The target was a PqqD family protein from a Marinimicrobia bacterium.

Target sequence: MVDLRTVIPRPLVSHEIGKDGRVILLKPKFNSSFFKKYIMSRMKRPFYRIYLDEIGSAVWMKIDGKKCAATIADELYEEFKEKVEPRYERLWIFLVSMKRGKLVEF

Starting nanobody (VHH), numbered sequentially: QVQLQESGGGLVQAGGSLRLSCAASGSIISNGYMGWYRQAPGKQREFVAISSDEKPFYAGSVKGRFTISRDNAKNTVYLQMNSLEPEDTAVYYCNVFGITSDYWGQGTQVTVSA

Predicted starting complex, target first:
Amino acid sequence: MVDLRTVIPRPLVSHEIGKDGRVILLKPKFNSSFFKKYIMSRMKRPFYRIYLDEIGSAVWMKIDGKKCAATIADELYEEFKEKVEPRYERLWIFLVSMKRGKLVEF
Amino acid sequence: QVQLQESGGGLVQAGGSLRLSCAASGSIISNGYMGWYRQAPGKQREFVAISSDEKPFYAGSVKGRFTISRDNAKNTVYLQMNSLEPEDTAVYYCNVFGITSDYWGQGTQVTVSA
């Protein structure tokens, strides 16, 4: 596992807050500028919606391109305690998943 | 929806072994993360082991005695528990988690007698 003090994730997609307070990520259905310009602007729903759970939502809201992953993990622990332990390993798993899904970069 | 079924708990003498199983059913979670936690009476739930793509992670108190393994074709995670001690007595919970969901089993009792 990499040193999480060197990992500073930043968001690649926008989000909405649902009625339950959880984050909904808005992943564009097309990535090319042509599809964005000519197809998606005419679509009623140009995004895939990804519904995060409580902990996933808290992780997302702490991803700001400024805080390192180690700090994010410690903040999650203060909020969720044992539910997020082992906090560094669990957060790393979340970050890798989000990067694979092109939701964050780092 | 995911449904988790733990099995393999029971009563065992100190120094003995048990193998816990957790089968995930319902929606397929072939690339979710699976792990084990435990809770002794009157104590906080604590981490035991997590199966990951690279290496499993273990709590220090069980490292070298417990081994987590995973059969992705069956969506099943196992916990082989060797050299059991009375301090291992707890309800063991299976957990399947990711960024969109966090599922927990009902737990299986493990009791280690002196």

All structures and binding effects described here were computed, and none was measured experimentally.

## Design 1

With F57T+N95L+G98A+I99D, the binder was predicted to bind far worse than the starting design, and no reliable pose emerged. Its CDR3 Ile99 had rested against the target's Leu52, Phe94 and Met98, a hydrophobic patch that probably suited aspartate poorly. Leucine also could not reproduce Asn95's hydrogen bond to target Arg90, though neither substitution was isolated.

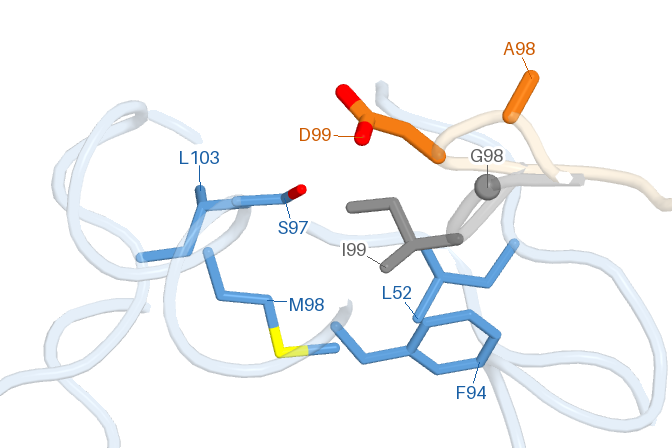
I99D and G98A laid onto the earlier pose near target Leu52, Phe94 and Met98, with old side chains gray, new ones orange and target residues blue. Here and below, any dashes link polar atoms that lie close in one sampled model; the description keeps to bonds found in a majority of the models.

## Design 2

Y33W+F57Y+G98E+I99P on the binder sent predicted binding sharply down, so the starting sequence remained the working design. Tyr33 in CDR1 had lain against target Ile93, and Phe57 in CDR2 against target Glu89. Enlarging these rings, or placing glutamate at 98 near the target's Asp53, may have been unfavorable, but the pose was too uncertain to tell.

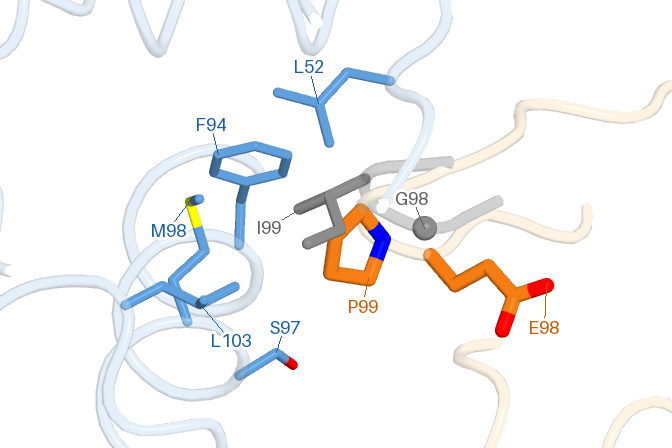
I99P and G98E beside target Leu52, Phe94 and Met98.

## Design 3

Carrying K55N+G98S+I99P+S101G, the modelled complex appeared more stable, and this became the working design. Pro99 gave up isoleucine's contact with target Leu52 but kept Phe94, Met98 and the backbone hydrogen bond to target Asp53. Gly101 likewise held that aspartate through its backbone, while Ser98 only grazed the target and Asn55 made no lasting contact. Elsewhere, binder Phe57 gained target Met1 and Trp92. Proline may have stiffened CDR3 in a useful shape, although the credit belonged to the whole set.

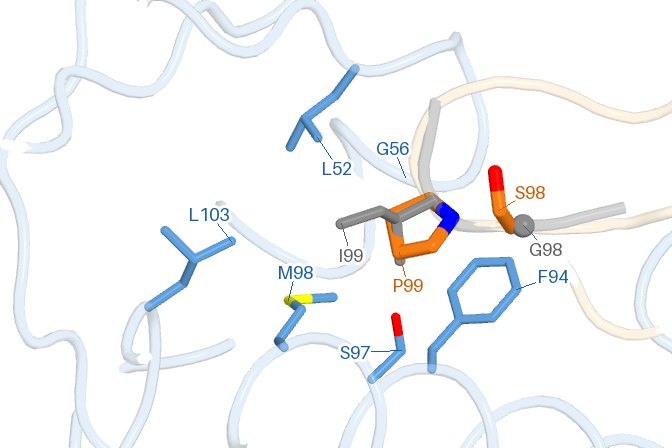
I99P and G98S near target Leu52, Phe94 and Met98.

## Design 4

As for S52D, the binder ended up with much weaker predicted binding and no dependable pose. Ser52 in CDR2 had made no steady contact with the target, so the contacts did not explain the loss. In this background, an extra charge beside the binder's own Asp53 and Glu54 may have disturbed the loop.

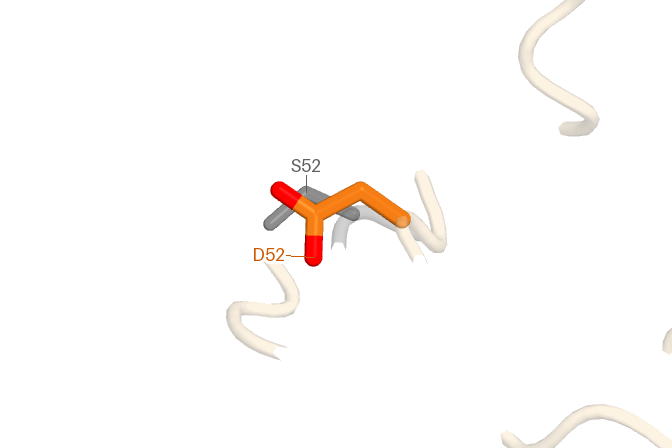
S52D laid onto the earlier pose, with no target residue close enough to be drawn.

## Design 5

Y33R on the binder lowered predicted binding relative to the working design. Tyr33 had packed against target Ile93 and hydrogen-bonded to target Arg100. Arginine preserved the packing but not the bond, and binder Phe57 lost target Met1. Bringing a positive charge close to Arg100 plausibly contributed.

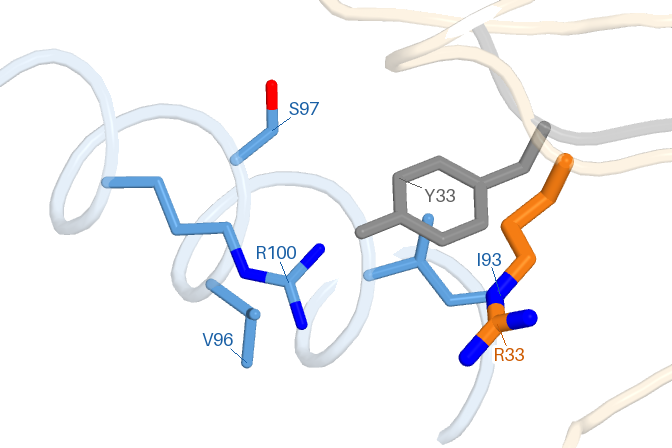
Y33R among target Ile93, Val96, Ser97 and Arg100.

## Design 6

Carrying Y33Q+F97M+T100F+D102H, the complex was predicted to be far less stable, and its arrangement was unresolved. In the working design, CDR3 Phe97 sat against the target's helical Arg90, Ile93 and Phe94, and Asp102 formed a salt bridge with Arg90. Exchanging the flat ring for a flexible chain while removing that negative charge could have weakened the hold on the helix, although the other substitutions may have mattered too.

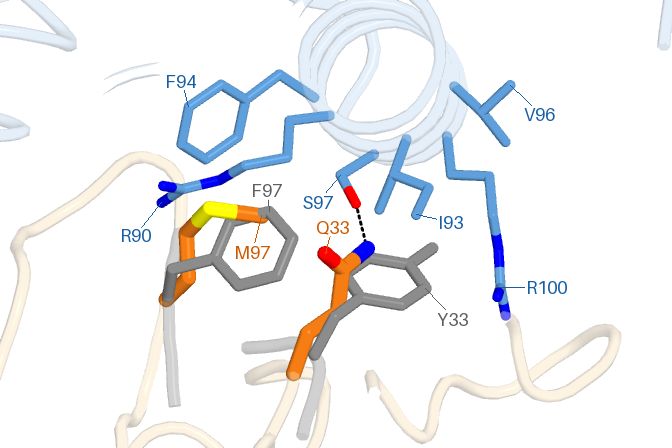
Y33Q and F97M facing target Arg90, Ile93, Phe94 and Arg100.

## Design 7

With N31Y+D53Q+G101D, the binder was expected to bind much worse, though it could still be placed on the target. Its CDR2 Asp53 had formed a salt bridge with target Arg100, which neutral glutamine only brushed. Asp101 lost glycine's backbone hydrogen bond to the target's Asp53, perhaps through repulsion between the acids. Tyr31, like the asparagine before it, scarcely reached target Ser97, and binder Phe57 came away from target Met1, Trp92 and Ile93.

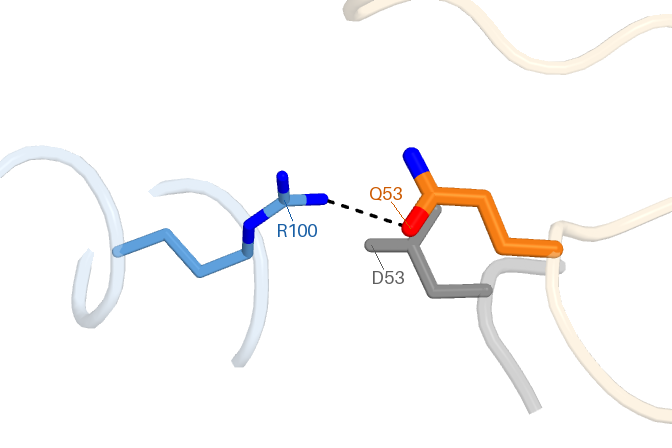
D53Q beside target Arg100.

## Design 8

F97W on the binder cut predicted binding steeply and left no trustworthy pose. Phe97 had fitted against target Arg90, Ile93 and Phe94. Tryptophan is also aromatic, so this isolated substitution suggested that shape mattered here and that the larger indole did not fit the same space.

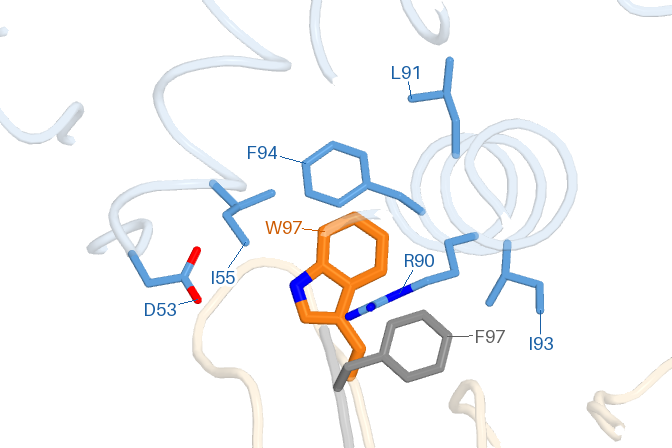
F97W surrounded by target Asp53, Arg90, Leu91, Ile93 and Phe94.

## Design 9

Carrying N31S+D53Q+F57I+F97M, the modelled complex appeared far less stable than the working design and had no clear pose. The set removed the charge that paired with target Arg100, the ring at 97 that lay on the helix, and the ring at 57 that covered target Met1, Glu89, Trp92 and Ile93. Their separate costs were unknown, but both D53Q and F97M had now recurred in sets with large predicted losses.

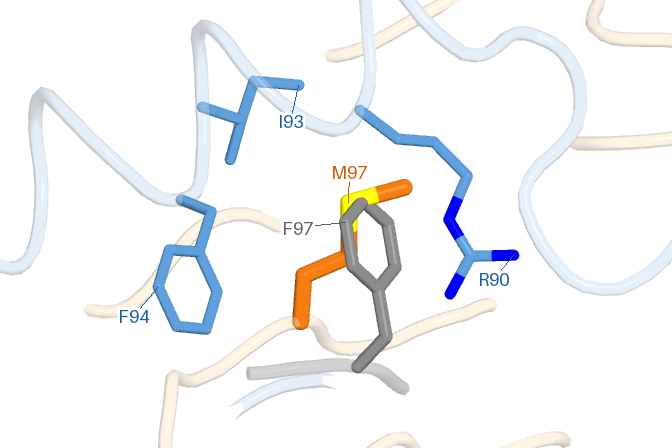
F97M against target Arg90, Ile93 and Phe94.

## Design 10

As for Y33P+F57M+N95E+P99D, predicted binding ended up far weaker, without a credible pose. Binder Asn95 had only skimmed target Arg90 in the working design, and offering that arginine a glutamate did not rescue the set. Aspartate at 99 again put a charge where a nonpolar residue had met target Phe94 and Met98. Proline at 33 may also have distorted the binder's backbone.

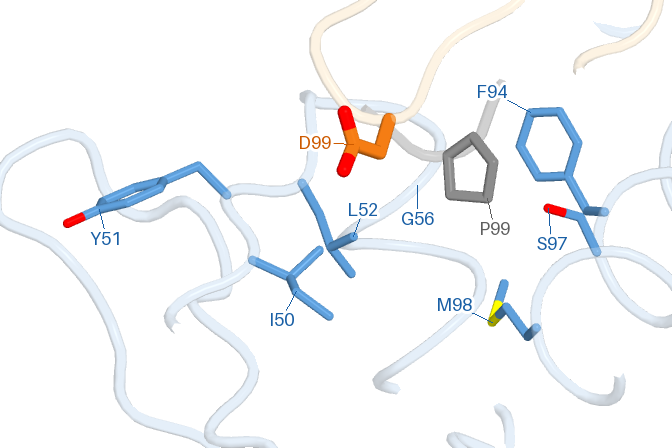
P99D laid onto the earlier pose near target Leu52, Phe94 and Met98.

## Design 11

G101P on the binder brought a large drop in predicted binding, and the complex could not be modelled reliably. Gly101 had hydrogen-bonded to target Asp53 through its backbone, as had the original serine. Proline lacks an amide hydrogen and restricts the backbone, either of which could have broken that bond.

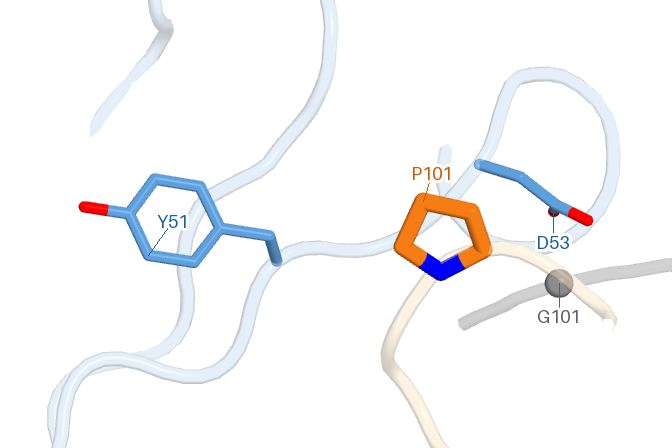
G101P next to target Tyr51 and Asp53.

## Design 12

Carrying N31Y+S98M+T100R+D102R, the complex was computed to be much less stable, with no settled pose. The binder's Asn31, Ser98 and Thr100 had made only glancing contacts, and all became bulkier. The clearest chemical conflict was at 102, where arginine replaced the salt-bridge partner of target Arg90 with a like charge. Crowding along CDR3 was also possible.

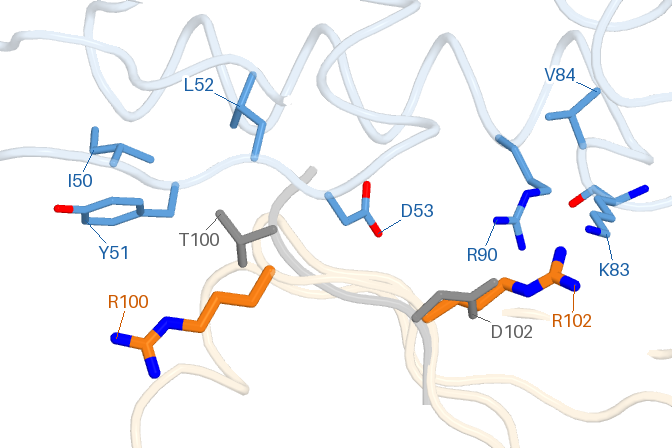
D102R and T100R laid onto the earlier pose near target Ile50, Tyr51, Asp53 and Arg90.

## Design 13

With F57L+S98G+P99Q+G101R, the binder was predicted to bind far worse, and its placement was uncertain. Gly98 merely restored the starting residue, while leucine shrank the side chain at 57. Glutamine brought a polar group toward target Phe94 and Met98, and arginine added bulk where Gly101 had bonded to target Asp53. These CDR3 substitutions were plausible causes, but neither was tested alone.

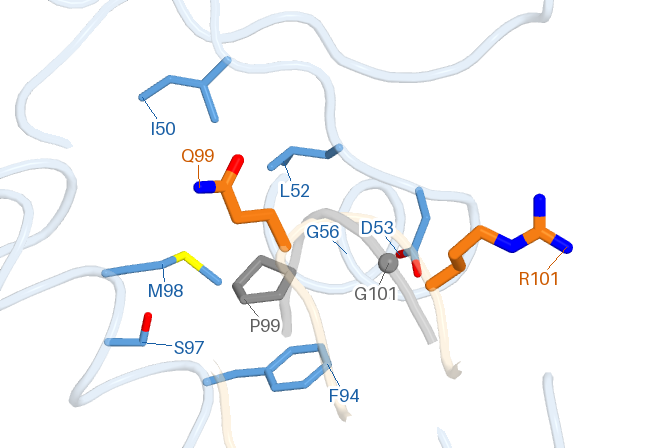
P99Q and G101R laid onto the earlier pose near target Leu52, Asp53, Phe94 and Met98.

## Design 14

Y33G on the binder raised predicted binding, and this became the working design. Glycine hardly touched target Ile93 and gave up tyrosine's hydrogen bond to target Arg100, but its neighbors made new contacts. Binder Asn31 formed a backbone hydrogen bond to target Ser97, Ser52 packed against target Ile93, and Glu54 hydrogen-bonded to target Trp92. Meanwhile, binder Ile50 lost target Ile93, and Phe57 lost target Met1 and Trp92. Removing the ring apparently let CDR1 and CDR2 settle differently against the helix, which the long arginine tried earlier would not have allowed.

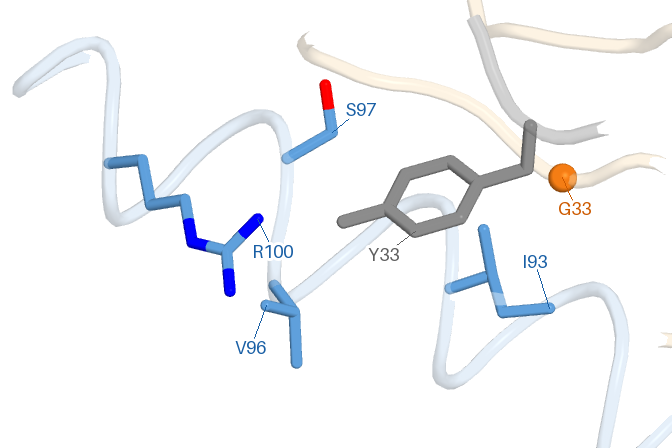
Y33G facing target Ile93, Val96, Ser97 and Arg100.

## Design 15

Carrying S30N+G32S+F57L, the modelled complex appeared about as stable as the working design, and the set was not kept. Leu57 packed against target Pro86 and Glu89 just as phenylalanine had, so a ring seemed dispensable there in this background. Asn30 lost serine's faint touch on target Arg100, and Ser32 stayed marginal to target Ile93. Binder Asn31 traded its backbone bond to target Ser97 for packing on Ser97 and Arg100 and a hydrogen bond to the latter, apparently an even exchange.

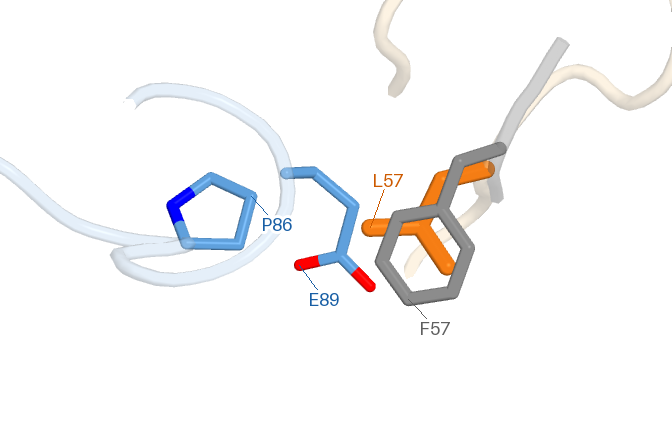
F57L against target Pro86 and Glu89.

## Design 16

As for M34A+S52D+P56I, the binder ended up with stronger predicted binding, and the set was carried forward. Positions 34 and 56 had no steady target contact before or after, and Asp52 packed against target Ile93 as serine had. Binder Ile50 gained target Glu89, Arg90 and Ile93, while Glu54 lost its bond to target Trp92, suggesting an indirect repositioning of CDR2. S52D alone had been very costly while Tyr33 was present. The space opened by Gly33, or the accompanying substitutions, may have accommodated it here.

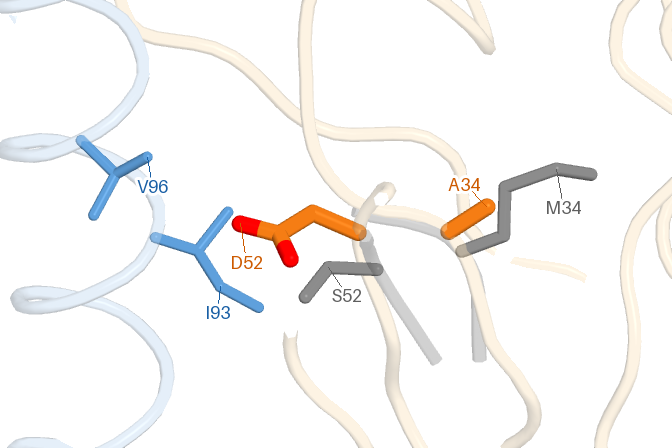
S52D and M34A near target Ile93 and Val96.

## The resulting binder

Design 16 was the best overall, with a confidently modelled interface and far better predicted binding than the start. It carried Y33G+M34A+S52D+K55N+P56I+G98S+I99P+S101G.

Final sequence: QVQLQESGGGLVQAGGSLRLSCAASGSIISNGGAGWYRQAPGKQREFVAISDDENIFYAGSVKGRFTISRDNAKNTVYLQMNSLEPEDTAVYYCNVFSPTGDYWGQGTQVTVSA

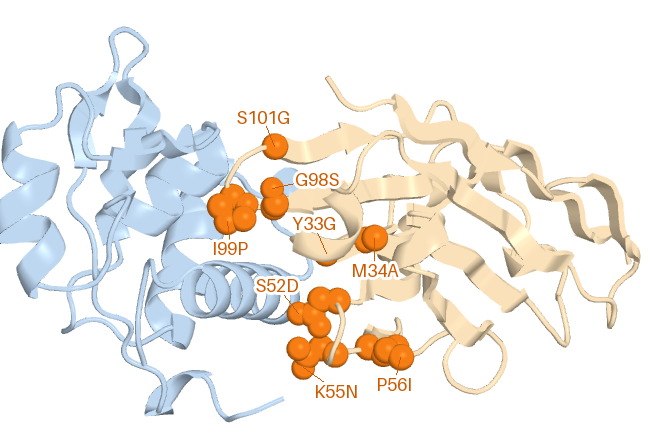
The whole final complex, with the target pale blue, the binder pale orange and side chains that differ from the start shown as orange spheres.

## What the predictions favored

The predictions favored nonpolar cover for the target helix around Arg90, Ile93 and Phe94. On the binder, that meant phenylalanine at 97, proline or the original isoleucine at 99 beside target Phe94 and Met98, and Ile50 along the helix. Position 57 accepted phenylalanine or, in the Gly33 background, leucine near target Glu89. Framework Tyr37 and Phe47, never varied, covered target Pro86, with Tyr37 also hydrogen-bonding to target Arg90 and the Glu85 backbone.

Around this core, the models paired the target's arginines with acids: binder Asp53 with Arg100, and binder Asp102 with Arg90, supported by Asn95. Binder Asn31 and Asn55 added hydrogen bonds to target Ser97 and Trp92. The target's Asp53 was held by the CDR3 backbone at 99 and 101, with glycine or serine suitable at 101. At 33, glycine was preferred over a large side chain.

Single substitutions argued against tryptophan at 97, proline at 101, arginine at 33, and aspartate at 52 in the Tyr33 background. Combined substitutions argued, less conclusively, against polar or charged residues at 99, charge at 101, and removing the binder's acids at 53 and 102.